Client: The target is a bacterial ribosomal-protein-alanine N-acetyltransferase, an enzyme that acetylates the N-terminal alanine of a ribosomal protein. The sequence below may be only one domain of it.
Target sequence: MVIRETERLVLRELAPGDAVELFRIYSDPEVMRFMGAGPVSVEQERAGIESHIQNSYARHGYGLWGVVERESGTLIGRCGLLSCELHARAETEISYLLDRPYWRQGYASEACRAIMSMAFDELRLPRLLAFVAPANVASRRVAERLGCRQIGEAQYKQFGVVELFEGLRVEG
The binder is a nanobody of 113 residues, numbered straight along the chain, as the target is.
Starting nanobody: QVQLVESGGGLVQPGRSLRLSCAASGYFYGFNTEAWYRQAPGKQRELVASISKLGDTKYADSVKGRFTISRDNGKNTVYLQMNSLKPEDTAVYYCNVKDTDYWGQGTQVTVSS

Co-folded model of the target and the binder:
Amino acid sequence: MVIRETERLVLRELAPGDAVELFRIYSDPEVMRFMGAGPVSVEQERAGIESHIQNSYARHGYGLWGVVERESGTLIGRCGLLSCELHARAETEISYLLDRPYWRQGYASEACRAIMSMAFDELRLPRLLAFVAPANVASRRVAERLGCRQIGEAQYKQFGVVELFEGLRVEG
Amino acid sequence: QVQLVESGGGLVQPGRSLRLSCAASGYFYGFNTEAWYRQAPGKQRELVASISKLGDTKYADSVKGRFTISRDNGKNTVYLQMNSLKPEDTAVYYCNVKDTDYWGQGTQVTVSS
Repeated sequence: MVIRETERLVLRELAPGDAVELFRIYSDPEVMRFMGAGPVSVEQERAGIESHIQNSYARHGYGLWGVVERESGTLIGRCGLLSCELHARAETEISYLLDRPYWRQGYASEACRAIMSMAFDELRLPRLLAFVAPANVASRRVAERLGCRQIGEAQYKQFGVVELFEGLRVEG
Repeated sequence: QVQLVESGGGLVQPGRSLRLSCAASGYFYGFNTEAWYRQAPGKQRELVASISKLGDTKYADSVKGRFTISRDNGKNTVYLQMNSLKPEDTAVYYCNVKDTDYWGQGTQVTVSS
């Protein structure tokens, strides 16, 4: 199901068949530098997608969506929203991951901006959080270009202490 | 498929300690909150402790001050340190990713003389 279209991208729900291409993307150690261990097989990725459909899309109405380059029809990554808790309050995290050939071309900002618009205008979320490993300069720059500001630090699973960014709805 | 594997259960005397481990494999899609539940025979499963991906912890009143949940950020593993164990802590302990159908097989903890 198509979620959003942008100038160069189609954002759509992942399907189990996307596991082949996502497994290939996750097999690049540079792509996964700040993500920890990826799936060890296409079958494991497929099971992860099936679980995500049931436990995120169906449960929350949002999740990680496939990022498809419009011109080629190629799945180039995934981007979207994940539920989380901070100080016992429900929050929503924005997250993205793109295949290496598509870095530094504005695709991450383009996808995330569309997702932020949907999050604030349709899902009516009060804010979004982003978690950035201190060494992940590229993700920090994306967060800043989206208008997010650093509001502190947080403990995050496999990365330990990360930079905590907040994105707020812009009035007007 | 995501798998959660509990370990560390056993038979111990009252007042002793055990450390449970829950190792997750194969899943990296944004685990939210990981939790330990327990179920004694004939009882409903109850939350014991939880830890969010951001490190916020919660505890059942019956274990507060005795149990500590923690995470090894390098291994996708959650621990439950259980101190000052009592007979009423006897149960099968399960780990779970909150609001999902992912559960471990359970590990038996028995506290008796």
What does the site on the target look like?

Consultant: It is a mixed surface. One side is helical, with Glu45, Ile49, Ser51, Asn55 and Arg59. Beside it are strands and loops carrying Glu85, Leu86, His87, Glu93, Phe131, Tyr156 and Lys157. So there are acidic spots, two basic residues and a greasy patch around Leu86 and Phe131. In the starting design, binder Tyr29 in CDR1 sits over Glu45, Ile49 and Leu64, binder Leu54 in CDR2 covers the greasy patch, and CDR3 reaches Ser51, Asn55, Arg59 and Glu85. Nothing here is a laboratory result: the structures and the outcomes are all computed.

Client: Start with a double variant, Phe31Asp in CDR1 with Gly55Ser in CDR2. How does it fare?

Consultant: The pair is predicted to be beneficial, and both substitutions are carried forward. Phe31 of the binder rests against target Lys157; Asp31 forms a salt bridge with that same lysine. Residue 55 stays at the margin of target Gln155 before and after. An acidic side chain plausibly suits a lysine better than an aromatic ring does, but the two changes arrive together, so the gain can't be assigned to either.

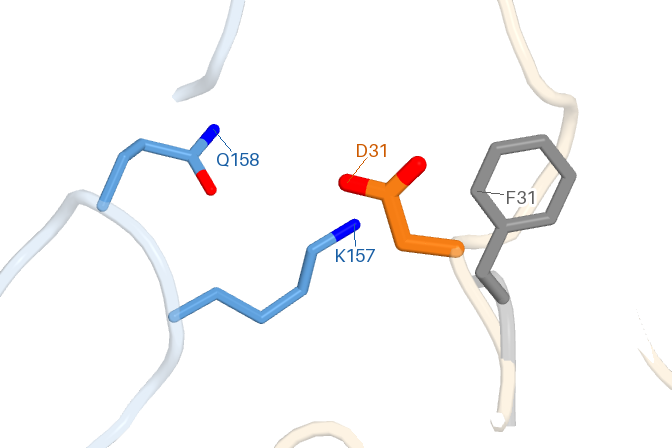
Phe31Asp beside target Lys157 and Gln158, with the old side chain in gray, the new one in orange and the target's residues in blue. Dashes in these pictures mark polar contacts in a single prediction; the text counts only contacts that most of the models share.

Client: Next is Phe28Ile, also in CDR1. Does the working design change?

Consultant: No. The substitution is predicted to be neutral, and Phe28 stays. Neither side chain has a steady contact with the target, which probably explains why the swap matters so little. A few contacts elsewhere do fade, including the salt bridge from binder Lys98 to target Glu85, without a visible effect on the ranking.

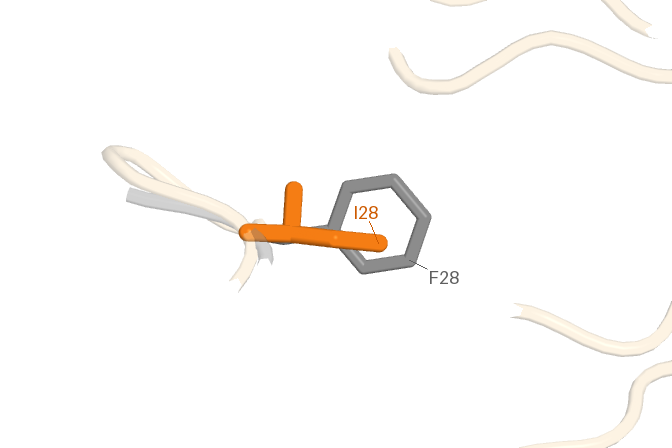
Phe28Ile, with no target residue close enough to be drawn.

Client: Then two conservative changes together: Thr33Ser in CDR1 and Asp56Glu in CDR2.

Consultant: This variant outperforms the working design in silico, and both changes are kept. Asp56 packs on target Leu86 and His87 and hydrogen-bonds to the backbone of His87. Glu56 keeps all of that and adds a hydrogen bond to the His87 side chain, perhaps because its longer side chain reaches further. Ser33 stays near target Glu85, much as Thr33 does. Elsewhere, Asp31 picks up target Tyr156, while Tyr29 loses a hydrogen bond to Tyr26. The two substitutions are not separated.

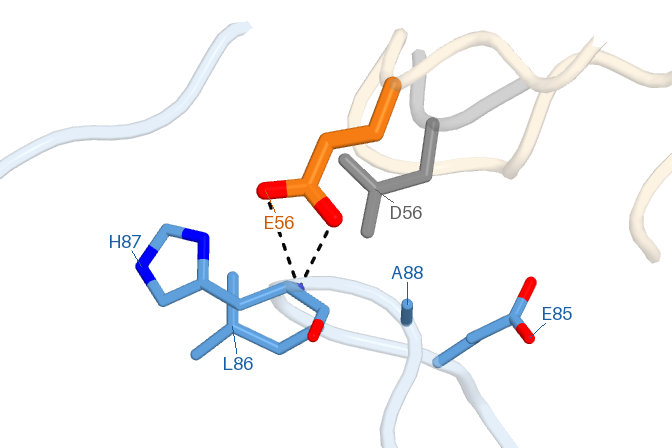
Asp56Glu near target Glu85, Leu86, His87 and Ala88.

Client: What if position 56 becomes basic, as Glu56Arg?

Consultant: Predicted binding is weaker, so Glu56 remains. The glutamate's packing on Leu86 and His87 and both its hydrogen bonds to His87 disappear. Arg56 leans on target Glu85 and Ala88 instead. Asp31 also loses its contacts with Tyr156, though binder Asp99 gains a salt bridge with target Arg59. The likely reason is that arginine's proximity to Glu85 doesn't make up for the lost ties to His87.

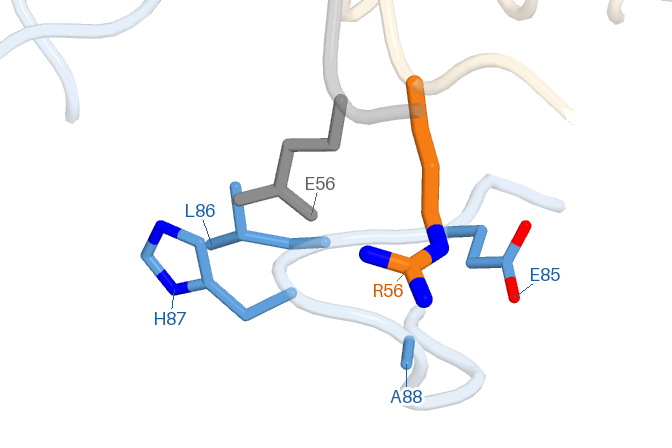
Glu56Arg near target Glu85, Leu86, His87 and Ala88.

Client: Moving to CDR3, consider Tyr102Ile.

Consultant: This variant is more likely to bind, by the model, and Ile102 joins the working design. On contacts alone that is unexpected: Tyr102 has a hydrogen bond to target Ser51, whereas Ile102 only skirts Ser51 and Asn55. Nearby, binder Asp101 trades a salt bridge with Arg59 for a hydrogen bond to Asn55. These changes don't clearly account for the gain.

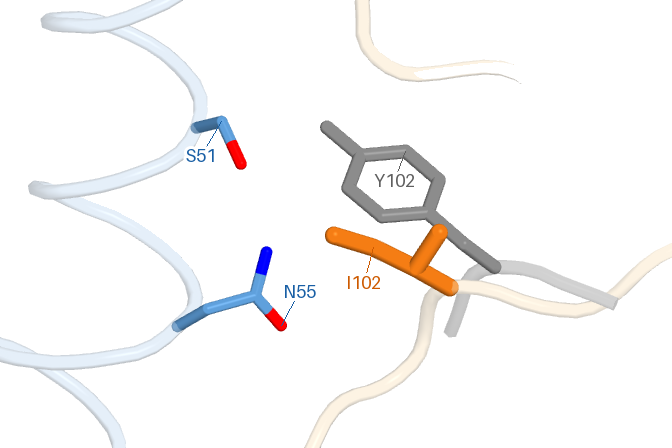
Tyr102Ile near target Ser51 and Asn55.

Client: Two more CDR3 changes come as a pair, Lys98Asn and Ile102Ser.

Consultant: The pair is predicted to be deleterious, and neither is kept. Lys98 has a salt bridge with target Glu85; Asn98 has none and merely approaches Arg59. Ser102 has no steady contact, and Asp101 loses its hydrogen bonds to Asn55. Losing a positive charge opposite Glu85 is a plausible contributor, but the variant can't say how much of the drop comes from position 102.

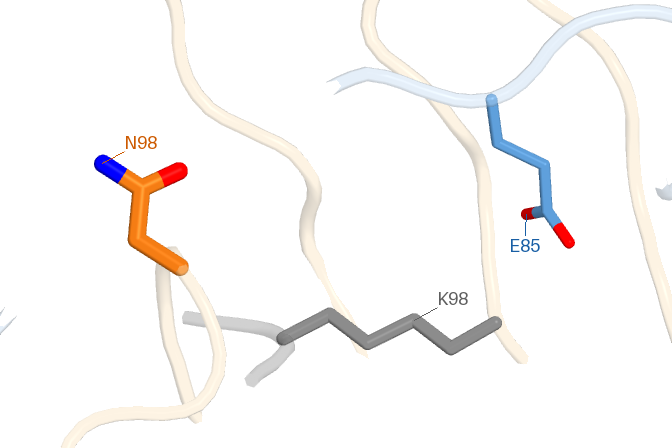
Lys98Asn near target Glu85.

Client: Phe28Ile comes up once more, now on the updated working design. Is the answer different?

Consultant: It is tolerated, as before, with predicted binding essentially unchanged, and Phe28 stays. In this background Phe28 just reaches target Ser51, and Ile28 has no steady contact. So little is at stake that either side chain seems acceptable here.

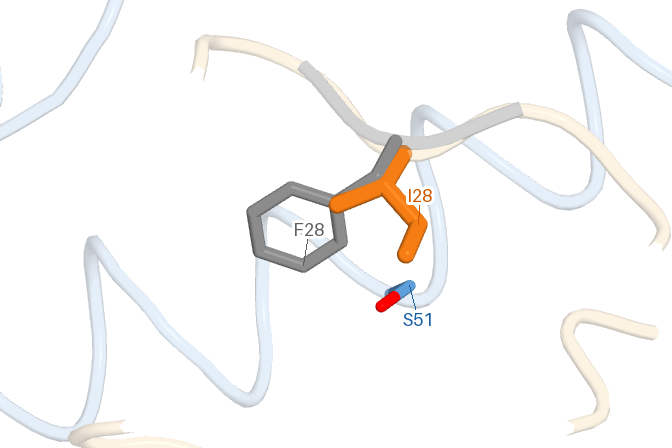
Phe28Ile near target Ser51.

Client: Now Asp99Ser in CDR3.

Consultant: It underperforms in silico, and Asp99 stays. The hydrogen bond to target Arg59 survives, because it comes from the binder's backbone rather than the side chain. What goes is a negative charge close to a positively charged arginine, which may be the cost. Asp101 turns to Arg59 with a salt bridge but gives up its hydrogen bond to Asn55, and Asp31 no longer packs on Lys157.

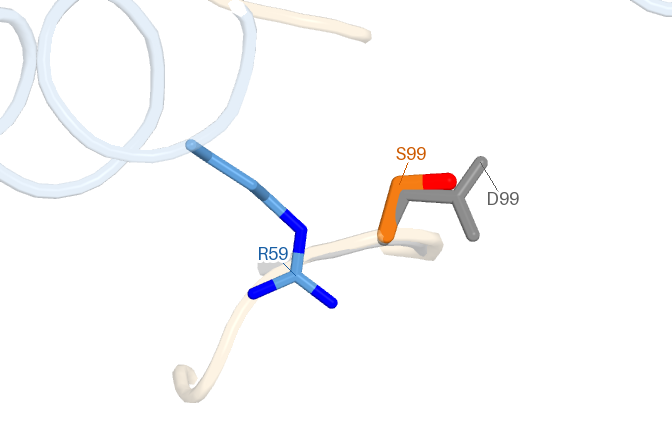
Asp99Ser near target Arg59.

Client: Next, Gly26Phe at the start of CDR1, together with Ile102Leu in CDR3.

Consultant: The combination is predicted to be damaging, and the working design is unchanged. Gly26 lies at the edge of target Gln44; Phe26 packs on it, and binder Val2 gains Ala47. In exchange, Tyr27 loses its packing on Gln44, Tyr29 loses Ile49, and Asp31 loses its hydrogen bond to Tyr156. Leu102 has no steady contact. Perhaps the bulky new ring displaces its neighbors, though Ile102Leu could share the blame.

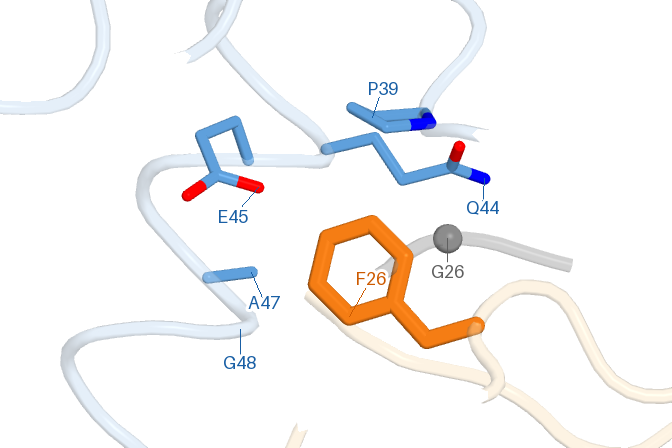
Gly26Phe near target Pro39, Gln44, Glu45, Ala47 and Gly48, with the old binder laid onto the new pose.

Client: Tyr29 sits close to an acidic residue, Glu45. What does Tyr29Arg do?

Consultant: Predicted binding is weaker, and Tyr29 is retained. The tyrosine packs on Leu14, Tyr26, Glu45, Ile49, His52 and Leu64 of the target and hydrogen-bonds to Glu45. Arg29 does gain a salt bridge with Glu45 and a hydrogen bond to Tyr26, but it packs only on His52 and Leu64 and places its charge close to target Arg78. The inference is that one salt bridge doesn't repay the loss of a broad aromatic contact.

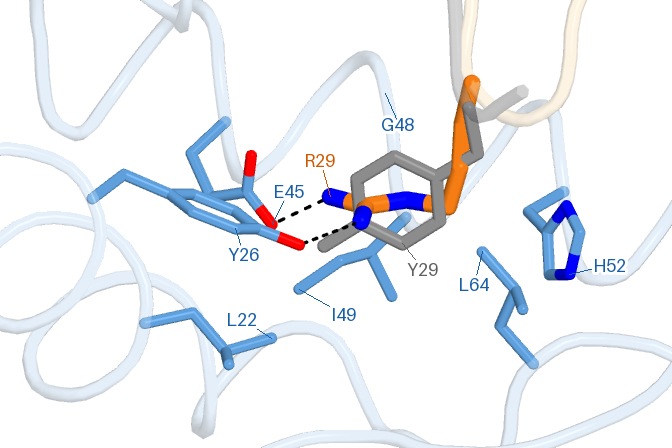
Tyr29Arg near target Leu22, Tyr26, Glu45, Gly48, Ile49, His52 and Leu64.

Client: In CDR2, how about Lys53Ser?

Consultant: It is predicted to be strongly advantageous, a large step up, and Ser53 is carried forward. Yet the lysine appears to do more: it packs on target Cys84, Tyr156 and Lys157 and has a salt bridge with Glu93. Ser53 keeps the packing on Tyr156 and Lys157 and the backbone-to-backbone hydrogen bond with Lys157. The backbones of Tyr29 and Gly30 gain hydrogen bonds to His52 and Lys157, while binder Glu34 loses its salt bridge with Lys157. Removing a positive charge beside Lys157 may help, but the contacts don't explain so large a gain.

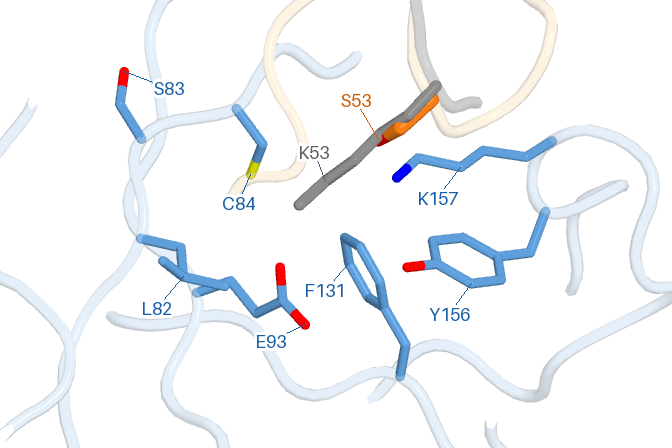
Lys53Ser near target Leu82, Ser83, Cys84, Glu93, Phe131, Tyr156 and Lys157.

Client: Then Gly30Arg in CDR1 with Asp99Asn in CDR3.

Consultant: This pair is far less likely to bind, by the model, and is dropped. Gly30 offers a backbone hydrogen bond to target Lys157; Arg30 loses it, packing on Leu82 and hydrogen-bonding to Ser83 instead. Asn99 keeps the backbone hydrogen bond to Arg59. Tyr29 loses its hydrogen bonds to Tyr26 and His52. Both substitutions make the binder more positive near basic target residues, which may be unfavorable, but their shares can't be divided.

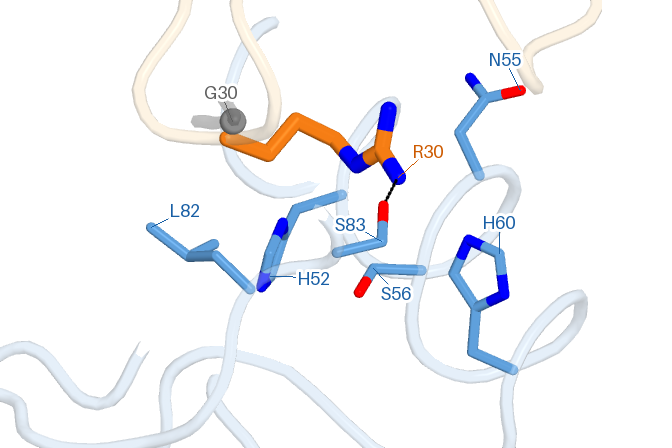
Gly30Arg near target His52, Asn55, Ser56, His60, Leu82 and Ser83.

Client: What about trimming two CDR1 tyrosines at once, Tyr27Phe and Tyr29Leu?

Consultant: The double variant is predicted to be severely damaging, and both tyrosines stay. In the working design, Tyr27 packs on target Gly38, Pro39 and Gln44, while Tyr29 packs on Tyr26, Glu45, Ile49, His52 and Leu64 and hydrogen-bonds to Tyr26 and Glu45. For the variant, the model can't place the binder with confidence, so there are no new contacts to interpret. The pair removes two hydroxyls and one aromatic ring, a plausible loss on this partly polar surface, but neither change is tested alone here.

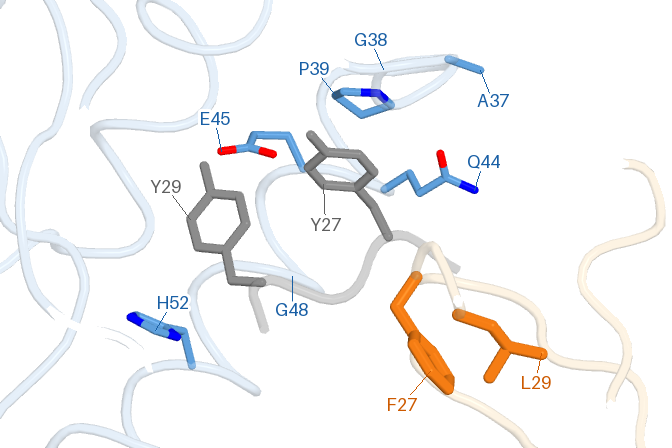
Tyr29Leu and Tyr27Phe near target Ala37, Gly38, Pro39, Gln44, Glu45, Gly48 and His52, with the variant laid onto the earlier design's pose.

Client: Position 99 could also take something large. Is Asp99Tyr any use?

Consultant: It is predicted to be deleterious, so Asp99 holds its place. This happens despite many new contacts: Tyr99 keeps the backbone hydrogen bond to Arg59, adds one to His60, packs on Ser83, Glu85 and Ala90, and hydrogen-bonds to Glu85. Meanwhile, the backbone hydrogen bonds from Tyr29 to His52 and from Gly30 to Lys157 are lost. As with serine, the missing negative charge near Arg59 may be what counts.

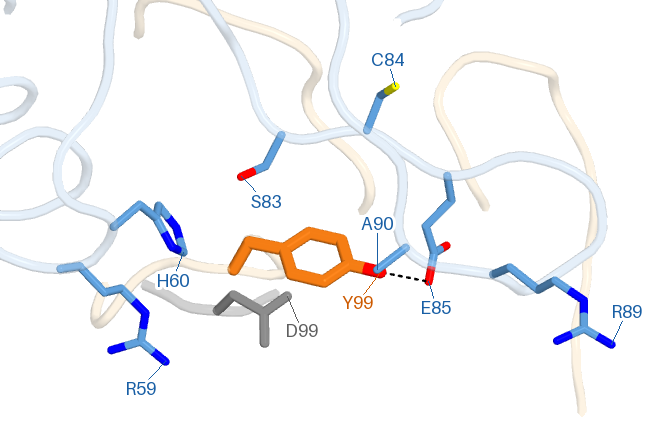
Asp99Tyr near target Arg59, His60, Ser83, Cys84, Glu85, Arg89 and Ala90.

Client: And a CDR2 pair, Ser52Arg with Leu54Lys?

Consultant: Predicted binding is much weaker, and the working design stands. Ser52 only grazes target Glu85, but Leu54 packs on Leu86, Phe131, Ala154 and Leu164. The model finds no reliable placement for the variant, so what the new side chains touch is unknown. Putting a charged lysine where a greasy leucine fits is a likely problem, though Ser52Arg may contribute.

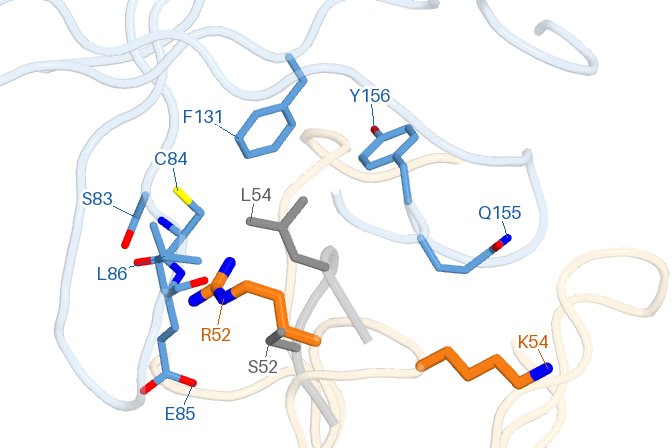
Leu54Lys and Ser52Arg near target Ser83, Cys84, Glu85, Leu86, Phe131, Gln155 and Tyr156, with the variant laid onto the earlier design's pose.

Client: Which design comes out on top overall?

Consultant: The one carrying Phe31Asp, Thr33Ser, Lys53Ser, Gly55Ser, Asp56Glu and Tyr102Ile. It is predicted to bind far better than the starting nanobody, and its modelled interface is confident.
Best design: QVQLVESGGGLVQPGRSLRLSCAASGYFYGDNSEAWYRQAPGKQRELVASISSLSETKYADSVKGRFTISRDNGKNTVYLQMNSLKPEDTAVYYCNVKDTDIWGQGTQVTVSS

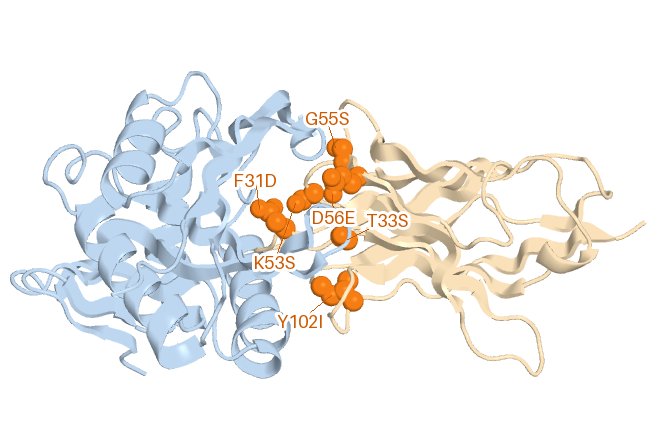
The whole complex of the final design, target in pale blue and binder in pale orange, with the side chains that differ from the start shown as orange spheres.

Client: So what does this target want from a binder?

Consultant: The predictions favor an aromatic, hydrogen-bonding residue at 29, since arginine there is worse despite its salt bridge with Glu45. Tyrosine at 27 looks worth keeping, though it is tested only alongside 29. At 54 they favor a greasy side chain for the patch of Leu86, Phe131, Ala154 and Leu164, with the caveat that lysine is tried only together with Ser52Arg.

Charge matters by location. Aspartate at 99 is the best supported, because serine and tyrosine each do worse alone. Glutamate at 56 suits His87, and arginine does not replace it. Aspartate at 31 faces Lys157, but its benefit is not separated from Gly55Ser, and it also sits near acidic Glu93. Lysine at 98 pairs with Glu85, again with evidence only from a double variant.

Small is preferred at 53, where serine greatly outperforms lysine. Glycine at 26 and 30 looks prudent, though both replacements come in pairs. Isoleucine at 102 is favored over tyrosine for reasons the contacts don't show, and 28 is permissive. Above all, avoid counting contacts as proof: Asp99Tyr adds several and is still predicted to be worse, while Lys53Ser gives up a salt bridge and is predicted to be much better.